Scientist: Our target is a toxin from Actinomycetes, or possibly one domain of it.

Its sequence is: MSFFDDDTAQPEEDFDRIEVDMTIKASVEDVWGIVAEPGWWVNDGPVGDHEVTRDEHGYYRVNDPEAGEWLVEKGDEDPMDIVSFRWYPLASDELPEDASTSIEISLSEEGSGIAVHVEESGFSAIAEDDASARSICEDELAMWEVALAAVKAHLEA

The starting design, a 67-residue minibinder, is: SVRLMRKRYKLYVYRGELSRYLDKIKDKLENGKEVSIEQIEKAIRTIEKIVERIELIKEAIIEELNQ

Backbone model:
């Protein structure tokens, strides 16, 4: 048995958050130019432009014909280092507005490339129950992997 | 598919909002607060909007599965 129980079977997971990592062999400037844009991850395919509009309150409305419509709020950033977003799965101002998640994207050097670290949290507050939160976590992990793989393919091409 | 997973994500979110909104209404009624007819009508309209979103996204999921 390890000193910190490292060999112990993992306990039941907290379904409130996920983390995804991807190393991209490109300059920090090129990676930042994509991942610091609000809604870049709302992409069901190769990296490309989406219809994005900014409303009078500063929210970004991201409309992808295949992925649907979402609202994104861009938070504070430290260029080339870290940026935050708040992601709203609802596309209407007329509904209760407590359904959102926090996204944090940070960059670091890893070997000859840039490690992109994505963290999303807040699923427990938006899900009906633990089963729903677990399903959201699984779906979001898969979606982030696809989105990051698209950026990697784009920048390393 | 990612499209199905994104629609499913919205479905889970809408169901969570409905649940939380119903809990708010339940709390008001259980705490003996006076509730006007106008407040009841507003609550009904809000519930109807959330249910409509749930039905729309369920239809979109079914349509995609039939492709």
């Amino acid at each position: 048995m390890s000193f910190f129980d490292d060999d112990t079977a993992q306990p039941e997971e907290d379904f409130d958050r996920i983390e995804v990592d991807m190393t991209i062999k490109a300059s920090v400037e090129d990676v930042w130019g994509i991942v610091a844009e609000p809604g870049w991850w709302v992409n069901d395919g190769p990296v490309g432009d989406h219809e994005v509009t900014r409303d009078e309150h500063g929210y970004y409305r991201v409309n992808d014909p295949e992925a649907g419509e979402w609202l994104v709020e861009k938070g504070d950033e430290d260029p080339m280092d870290i940026v935050s977003f708040r992601w709203y799965p609802l596309a209407s101002d007329e509904l209760p507005e407590d359904a959102s998640t926090s996204i944090e994207i940070s960059l670091s050097e890893e070997g000859s490339g840039i490690a992109v670290h994505v963290e999303e949290s807040g699923f427990s507050a938006i899900a009906e129950d633990d089963a729903s939160a677990r399903s959201i976590c699984e779906d979001e992990l898969a979606m982030w992997e696809v989105a990051l793989a698209a950026v990697k393919a784009h920048l390393e091409a | 598919s990612v499209r199905l997973m994104r629609k499913r994500y919205k479905l889970y979110v809408y169901r969570g909002e409905l649940s939380r909104y119903l809990d708010k209404i339940k709390d008001k009624l259980e705490n003996g607060k006076e509730v006007s007819i106008e407040q009841i009508e507003k609550a009904i309209r809000t519930i109807e909007k959330i249910v409509e979103r749930i039905e729309l996204i369920k239809e979109a999921i079914i349509e995609e599965l039939n492709q």

What is the site like?

Colleague: It combines hydrophobic target residues, including Trp70, Trp87, Pro89, Leu90, Ile136 and Met143, with many acidic ones, spread over helices, strands and loops. The binder meets it mainly through its first helix. All structures and effects on binding here are computed predictions, not measurements.

Scientist: Is the binder's Arg15 to Ile mutant predicted to strengthen or weaken binding?

Colleague: It is predicted to weaken it, so the starting design remains our baseline, the best so far. Arg15, in the first helix, forms a salt bridge with target Glu128, whereas isoleucine has no well-defined placement. A hydrophobic side chain may be a poor match for this polar spot.

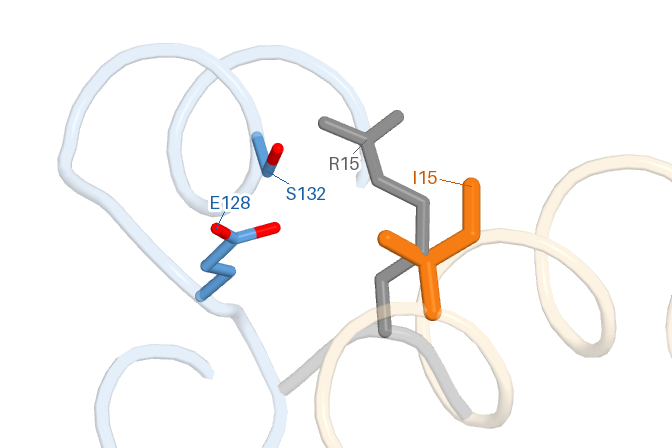
Arg15 to Ile near target Glu128 and Ser132, with the old side chain gray, the new one orange and target residues blue. Each close-up shows one of several predicted models, with close polar atoms joined by dashes; the text goes by what most predictions agree on, which may be fewer bonds.

Scientist: If the binder carried Tyr9 to Ile, would binding get stronger?

Colleague: No, predicted binding would stay about the same, and the baseline stands. Both side chains touch target Trp70, Ile136 and Glu140. Isoleucine trades the target's Pro89 and Ile126 for Asp139, and binder Arg20 loses its salt bridge to target Asp98. The aromatic ring appears dispensable.

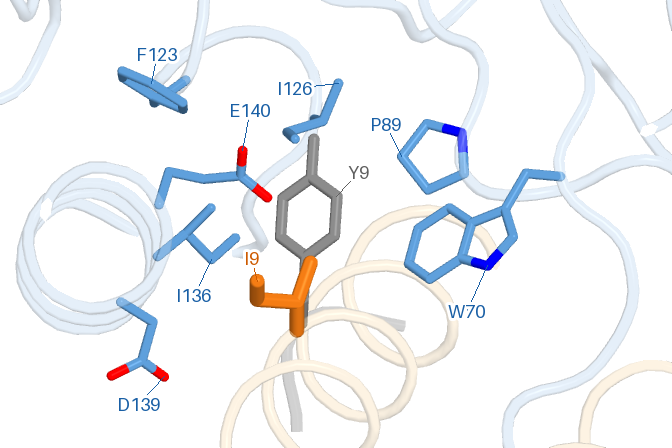
Tyr9 to Ile among target Trp70, Pro89, Ile126, Ile136, Asp139 and Glu140.

Scientist: What is the net effect of changing Tyr12 to Ser?

Colleague: Essentially none is predicted, so tyrosine stays. Its ring lies along target Ser132, Ser135 and Ile136, while serine reaches only Ile136. That broader coverage may contribute little, or shifts elsewhere may offset its loss.

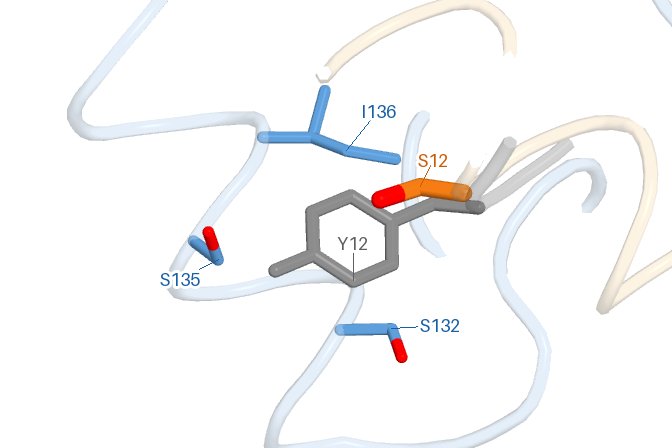
Tyr12 to Ser beside target Ser132, Ser135 and Ile136.

Scientist: Does Arg15 to Gln together with Leu65 to Glu strengthen or weaken binding?

Colleague: The pair is predicted to strengthen it and becomes the baseline. Gln15 only grazes target Glu128, giving up the salt bridge, while binder Ser19 now meets that glutamate and binder Arg6 reaches target Trp87. Position 65, in the second helix, has no lasting target contact before or after. Neither replacement can be credited alone, but the bridge is evidently not essential.

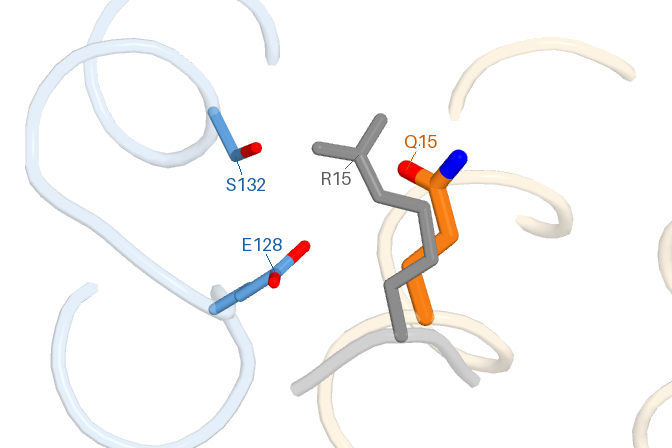
Arg15 to Gln near target Glu128 and Ser132.

Scientist: If this baseline carried Tyr9 to Leu, would it bind more strongly?

Colleague: Yes, it is predicted to, and leucine is carried forward. In this baseline Tyr9 rests against target Trp70 and Ile136; leucine keeps both and adds Trp87 and Pro89. Its shape probably fits this hydrophobic patch better, whereas isoleucine, branched nearer the backbone, brings no gain in the starting design. Binder Arg3 and Arg53 also gain salt bridges to target Glu66 and Glu94, respectively.

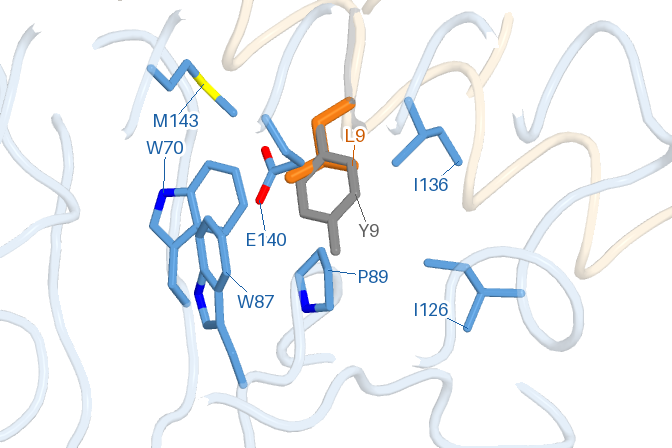
Tyr9 to Leu among target Trp70, Trp87, Pro89 and Ile136.

Scientist: What is the net effect of Arg53 to Met?

Colleague: A large loss in predicted binding, so arginine stays. From the second helix it pairs with target Glu94, while uncharged methionine finds no stable partner. Binder Glu17 and Arg20 also lose hydrogen bonds to the target backbone, suggesting that the whole binder sits differently.

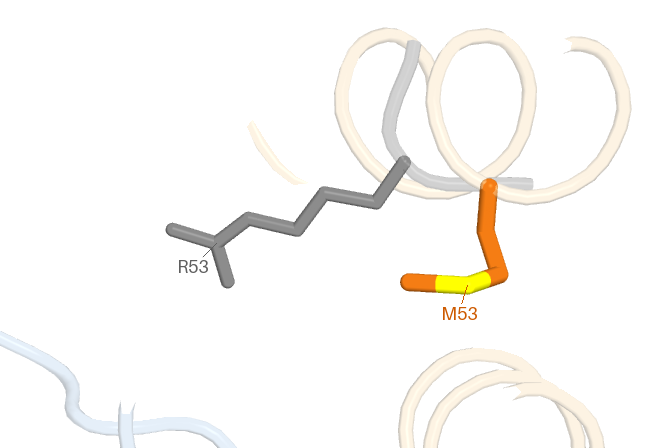
Arg53 to Met, with the old binder laid onto the new pose and no target residue close enough to draw.

Scientist: Is Lys10 to Ile expected to strengthen or weaken binding?

Colleague: It is expected to weaken it, and is dropped. Lys10 hydrogen-bonds to the backbone of target Glu69 and Pro89 and leans on Trp70. Isoleucine keeps the tryptophan contact but has no amino group for those bonds, which probably explains the loss.

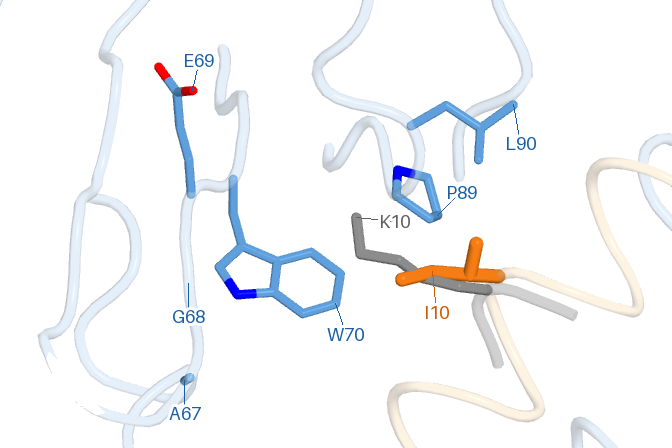
Lys10 to Ile near target Glu69, Trp70 and Pro89.

Scientist: Would Val13 to Ala make binding stronger?

Colleague: Yes, modelled binding gets stronger, and Ala13 joins the baseline. Both residues sit against target Pro89 and Leu90. Binder Tyr12 gains contact with target Ser132, but other contacts disappear, including binder Ile50 against target Leu95. The smaller side chain may let the helix settle more comfortably, though the contacts alone don't explain the gain.

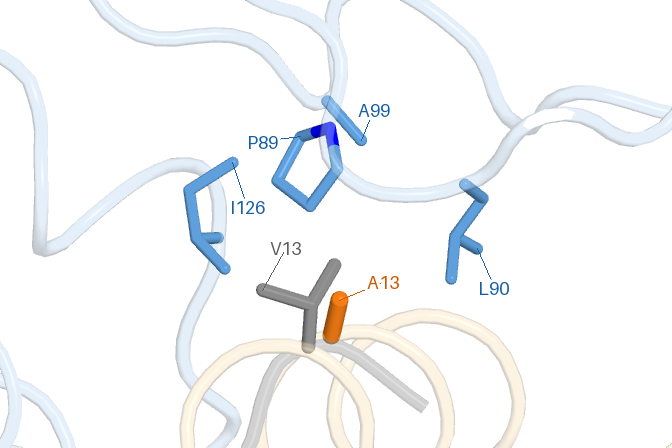
Val13 to Ala near target Pro89, Leu90, Ala99 and Ile126.

Scientist: What does Lys10 to Met do to binding overall?

Colleague: It brings a large predicted loss, so lysine stays. Methionine touches only target Leu90, abandoning Trp70 and the backbone bonds to Glu69 and Pro89. Binder Arg6 also loses its hold on target Val42. A long, flexible chain seems insufficient without lysine's hydrogen-bonding tip.

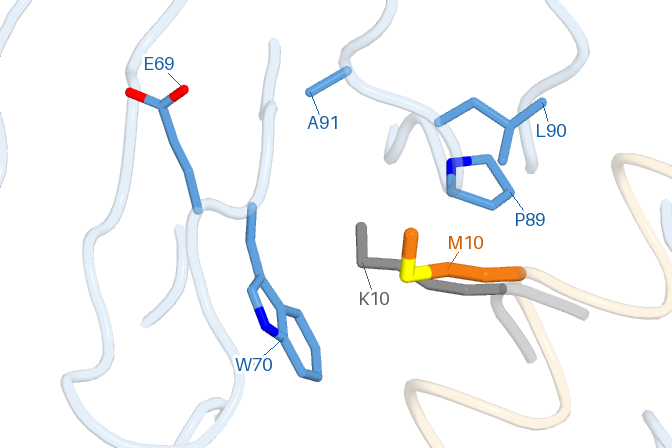
Lys10 to Met near target Glu69, Trp70, Pro89 and Leu90.

Scientist: Does combining Met5 to Leu with Ala13 to Val strengthen or weaken binding?

Colleague: It is predicted to weaken it greatly, and neither is kept. Leu5 retains methionine's contacts with target Asp139 and Met143 and adds Ala142, while Val13 has the same partners as alanine. Binder Val2 shifts from target Asn43, Asp44 and Met143 to Val146. Restoring valine undoes an earlier gain, but each replacement's share is unclear.

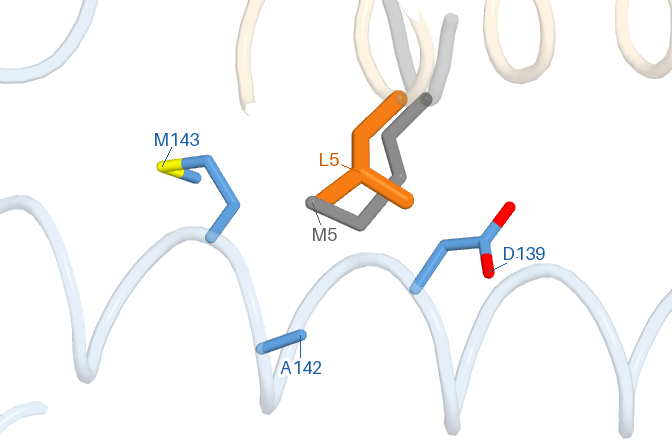
Met5 to Leu beside target Asp139, Ala142 and Met143.

Scientist: If the binder carried Ala13 to Val and Ser19 to Lys, would binding get stronger?

Colleague: No, predicted binding would weaken instead, leaving the baseline unchanged. Lys19 lies against target Glu128, which serine only brushes, but forms no salt bridge. Val13 still meets target Pro89 and Leu90. Its extra bulk is a plausible cause, although this mutant doesn't separate the replacements.

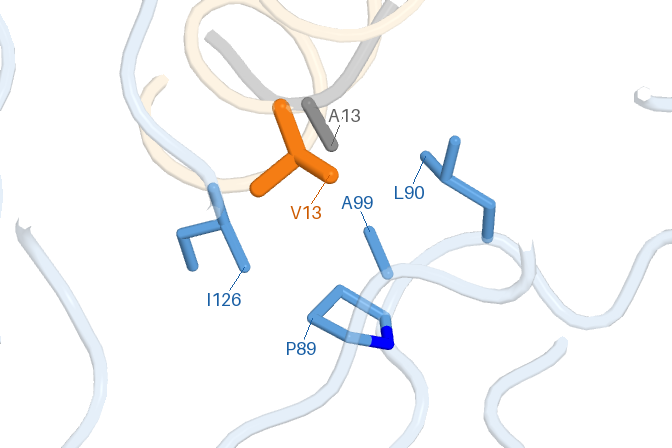
Ala13 to Val near target Pro89, Leu90, Ala99 and Ile126.

Scientist: What is the net effect of Arg6 to Tyr?

Colleague: A net loss in computed binding, so arginine remains. Arg6 hydrogen-bonds to the backbone of target Trp41 and Val42, lies against Trp70, Trp87 and Met143, and forms a salt bridge with Glu140. Tyrosine keeps much of that packing and bonds to the backbone of target Trp41 and Asn43, so the missing charge is a likely cause.

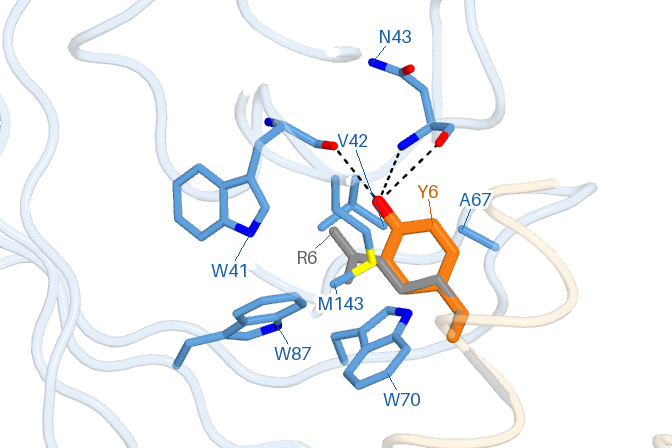
Arg6 to Tyr among target Trp41, Val42, Asn43, Trp70, Trp87 and Met143.

Scientist: Is Arg6 to Tyr with Lys10 to Met predicted to strengthen or weaken binding?

Colleague: To weaken it sharply, in the prediction, so the baseline holds. Tyr6 touches only target Trp70 and Trp87, and Met10 only target Pro89. Both positions lose their backbone hydrogen bonds, and the bridge to target Glu140 goes too. Hydrophobic contact apparently cannot substitute for these polar anchors.

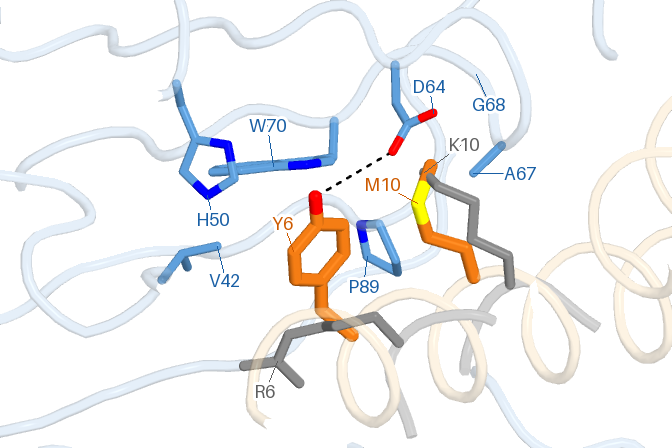
Arg6 to Tyr and Lys10 to Met near target Val42, Ala67, Trp70 and Pro89.

Scientist: Would Met5 to Leu with Ile47 to His make binding stronger?

Colleague: No, it is expected to weaken, and both are set aside. Leu5 again adds target Ala142, while position 47, in the second helix, makes no consistent target contact either way. Binder Val2 loses target Asn43, and binder Glu64 comes near target Glu66, where like charges may repel. Both Leu5 mutants fare poorly, but neither isolates it.

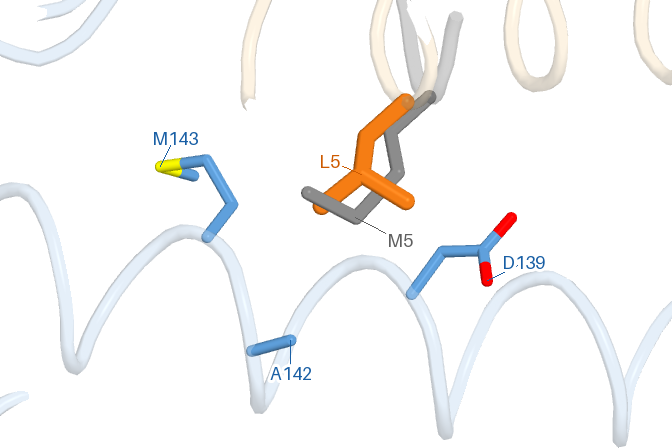
Met5 to Leu with target Asp139, Ala142 and Met143.

Scientist: What is the overall effect of Arg6 to Tyr plus Ala13 to Val?

Colleague: A large predicted loss, so neither is adopted. Tyr6 packs broadly and bonds to the target backbone but lacks the bridge to target Glu140. Val13 keeps alanine's partners, while binder Glu17 leaves target Leu90. The loss exceeds that of Tyr6 alone, consistent with a preference for alanine at position 13.

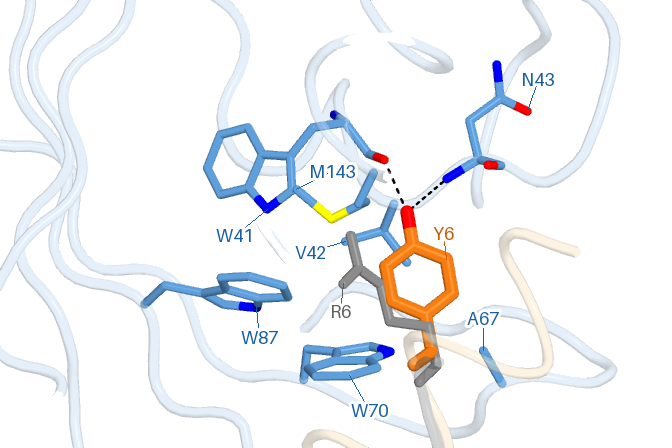
Arg6 to Tyr near target Trp41, Val42, Asn43, Ala67, Trp70 and Trp87.

Scientist: Does Tyr12 to Trp strengthen or weaken binding?

Colleague: Neither; predicted binding stays about the same, and tyrosine is retained. Tryptophan keeps target Ser135 and Ile136 and exchanges Ser132 for Asp139. With serine also neutral, this position seems tolerant of very different sizes.

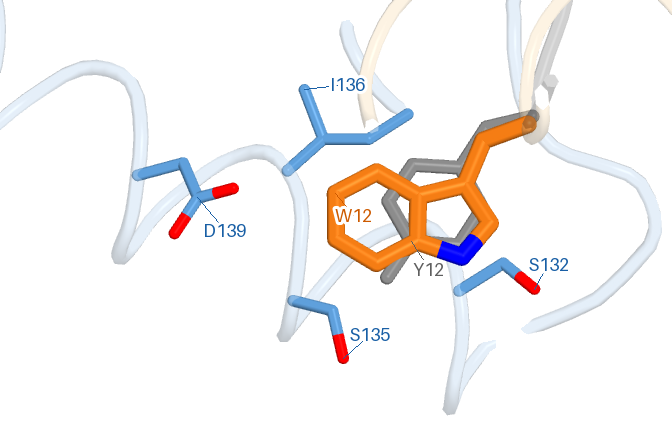
Tyr12 to Trp beside target Ser132, Ser135, Ile136 and Asp139.

Scientist: If the binder carried Val2 to Asp, would binding get stronger?

Colleague: No, modelled binding would weaken, so valine stays. At the start of the first helix it nestles against target Asn43, Asp44 and Met143, whereas aspartate touches only Val146. Binder Arg6 also rearranges, losing target Trp41, Trp87 and Glu140 and pairing with target Asp64. Repulsion from the target's Asp44 may displace this end of the helix.

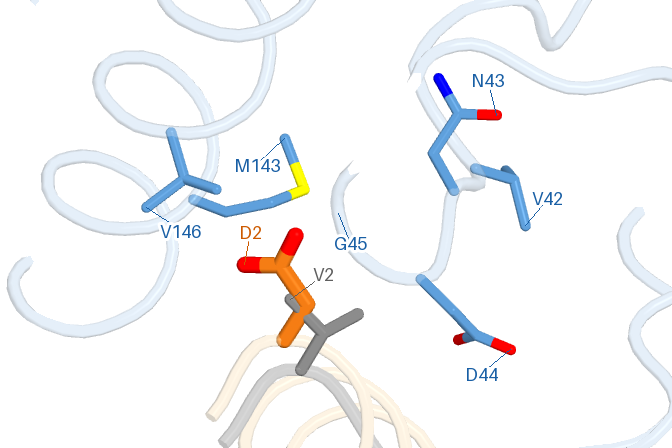
Val2 to Asp near target Asn43, Asp44, Met143 and Val146.

Scientist: What is the net effect of Arg6 to Ile?

Colleague: A net loss in predicted binding, and the baseline stands. Isoleucine still contacts target Val42, Trp70 and Trp87, but makes neither the backbone hydrogen bonds nor the Glu140 bridge. Binder Leu9 and Lys10 also come off target Trp70. As with tyrosine, an uncharged side chain seems to do only part of arginine's job.

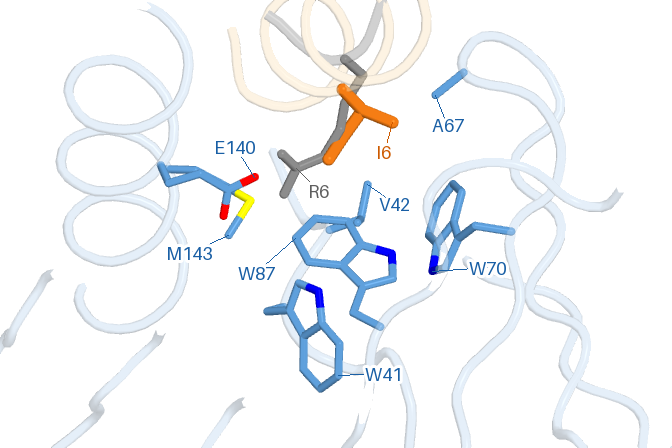
Arg6 to Ile among target Trp41, Val42, Trp70, Trp87 and Glu140.

Scientist: Which design comes out best overall?

Colleague: The one carrying Tyr9 to Leu, Val13 to Ala, Arg15 to Gln and Leu65 to Glu. It is predicted to bind far better than the start, with a confidently modelled interface.

Its sequence is: SVRLMRKRLKLYAYQGELSRYLDKIKDKLENGKEVSIEQIEKAIRTIEKIVERIELIKEAIIEEENQ

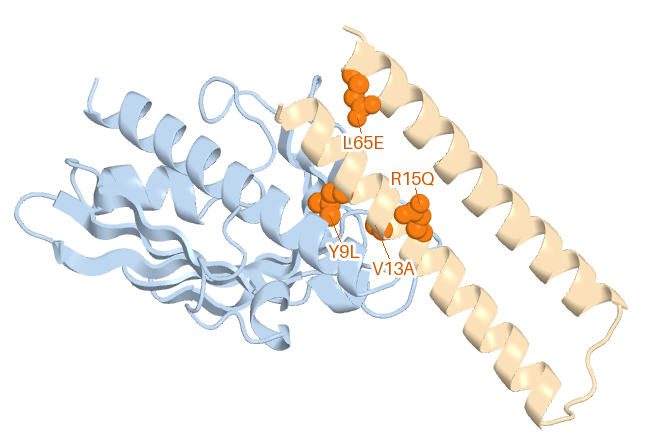
The final complex, with the target pale blue, the binder pale orange and side chains that differ from the start as orange spheres.

Scientist: So what does this target want from a binder?

Colleague: The predictions favor a helix that combines positively charged anchors with compact hydrophobic residues. Binder Arg6 and Lys10 lie against target Trp70 while hydrogen-bonding to the target backbone, and Arg6 also pairs with target Glu140. Leucine suits binder position 9, against the target's tryptophans, alanine suits position 13, against target Pro89 and Leu90, and valine is preferred to aspartate at position 2. Arg53 is worth keeping, although its salt bridge is not among the final contacts, and Met5 is the cautious choice. Position 12 is permissive, while Gln15 and Glu65 are supported only as a pair.

The predictions argue against hydrophobic or aromatic replacements at binder position 6, hydrophobic ones at 10, 15 or 53, extra bulk at 13, and a negative charge at 2, beside the target's acidic loop.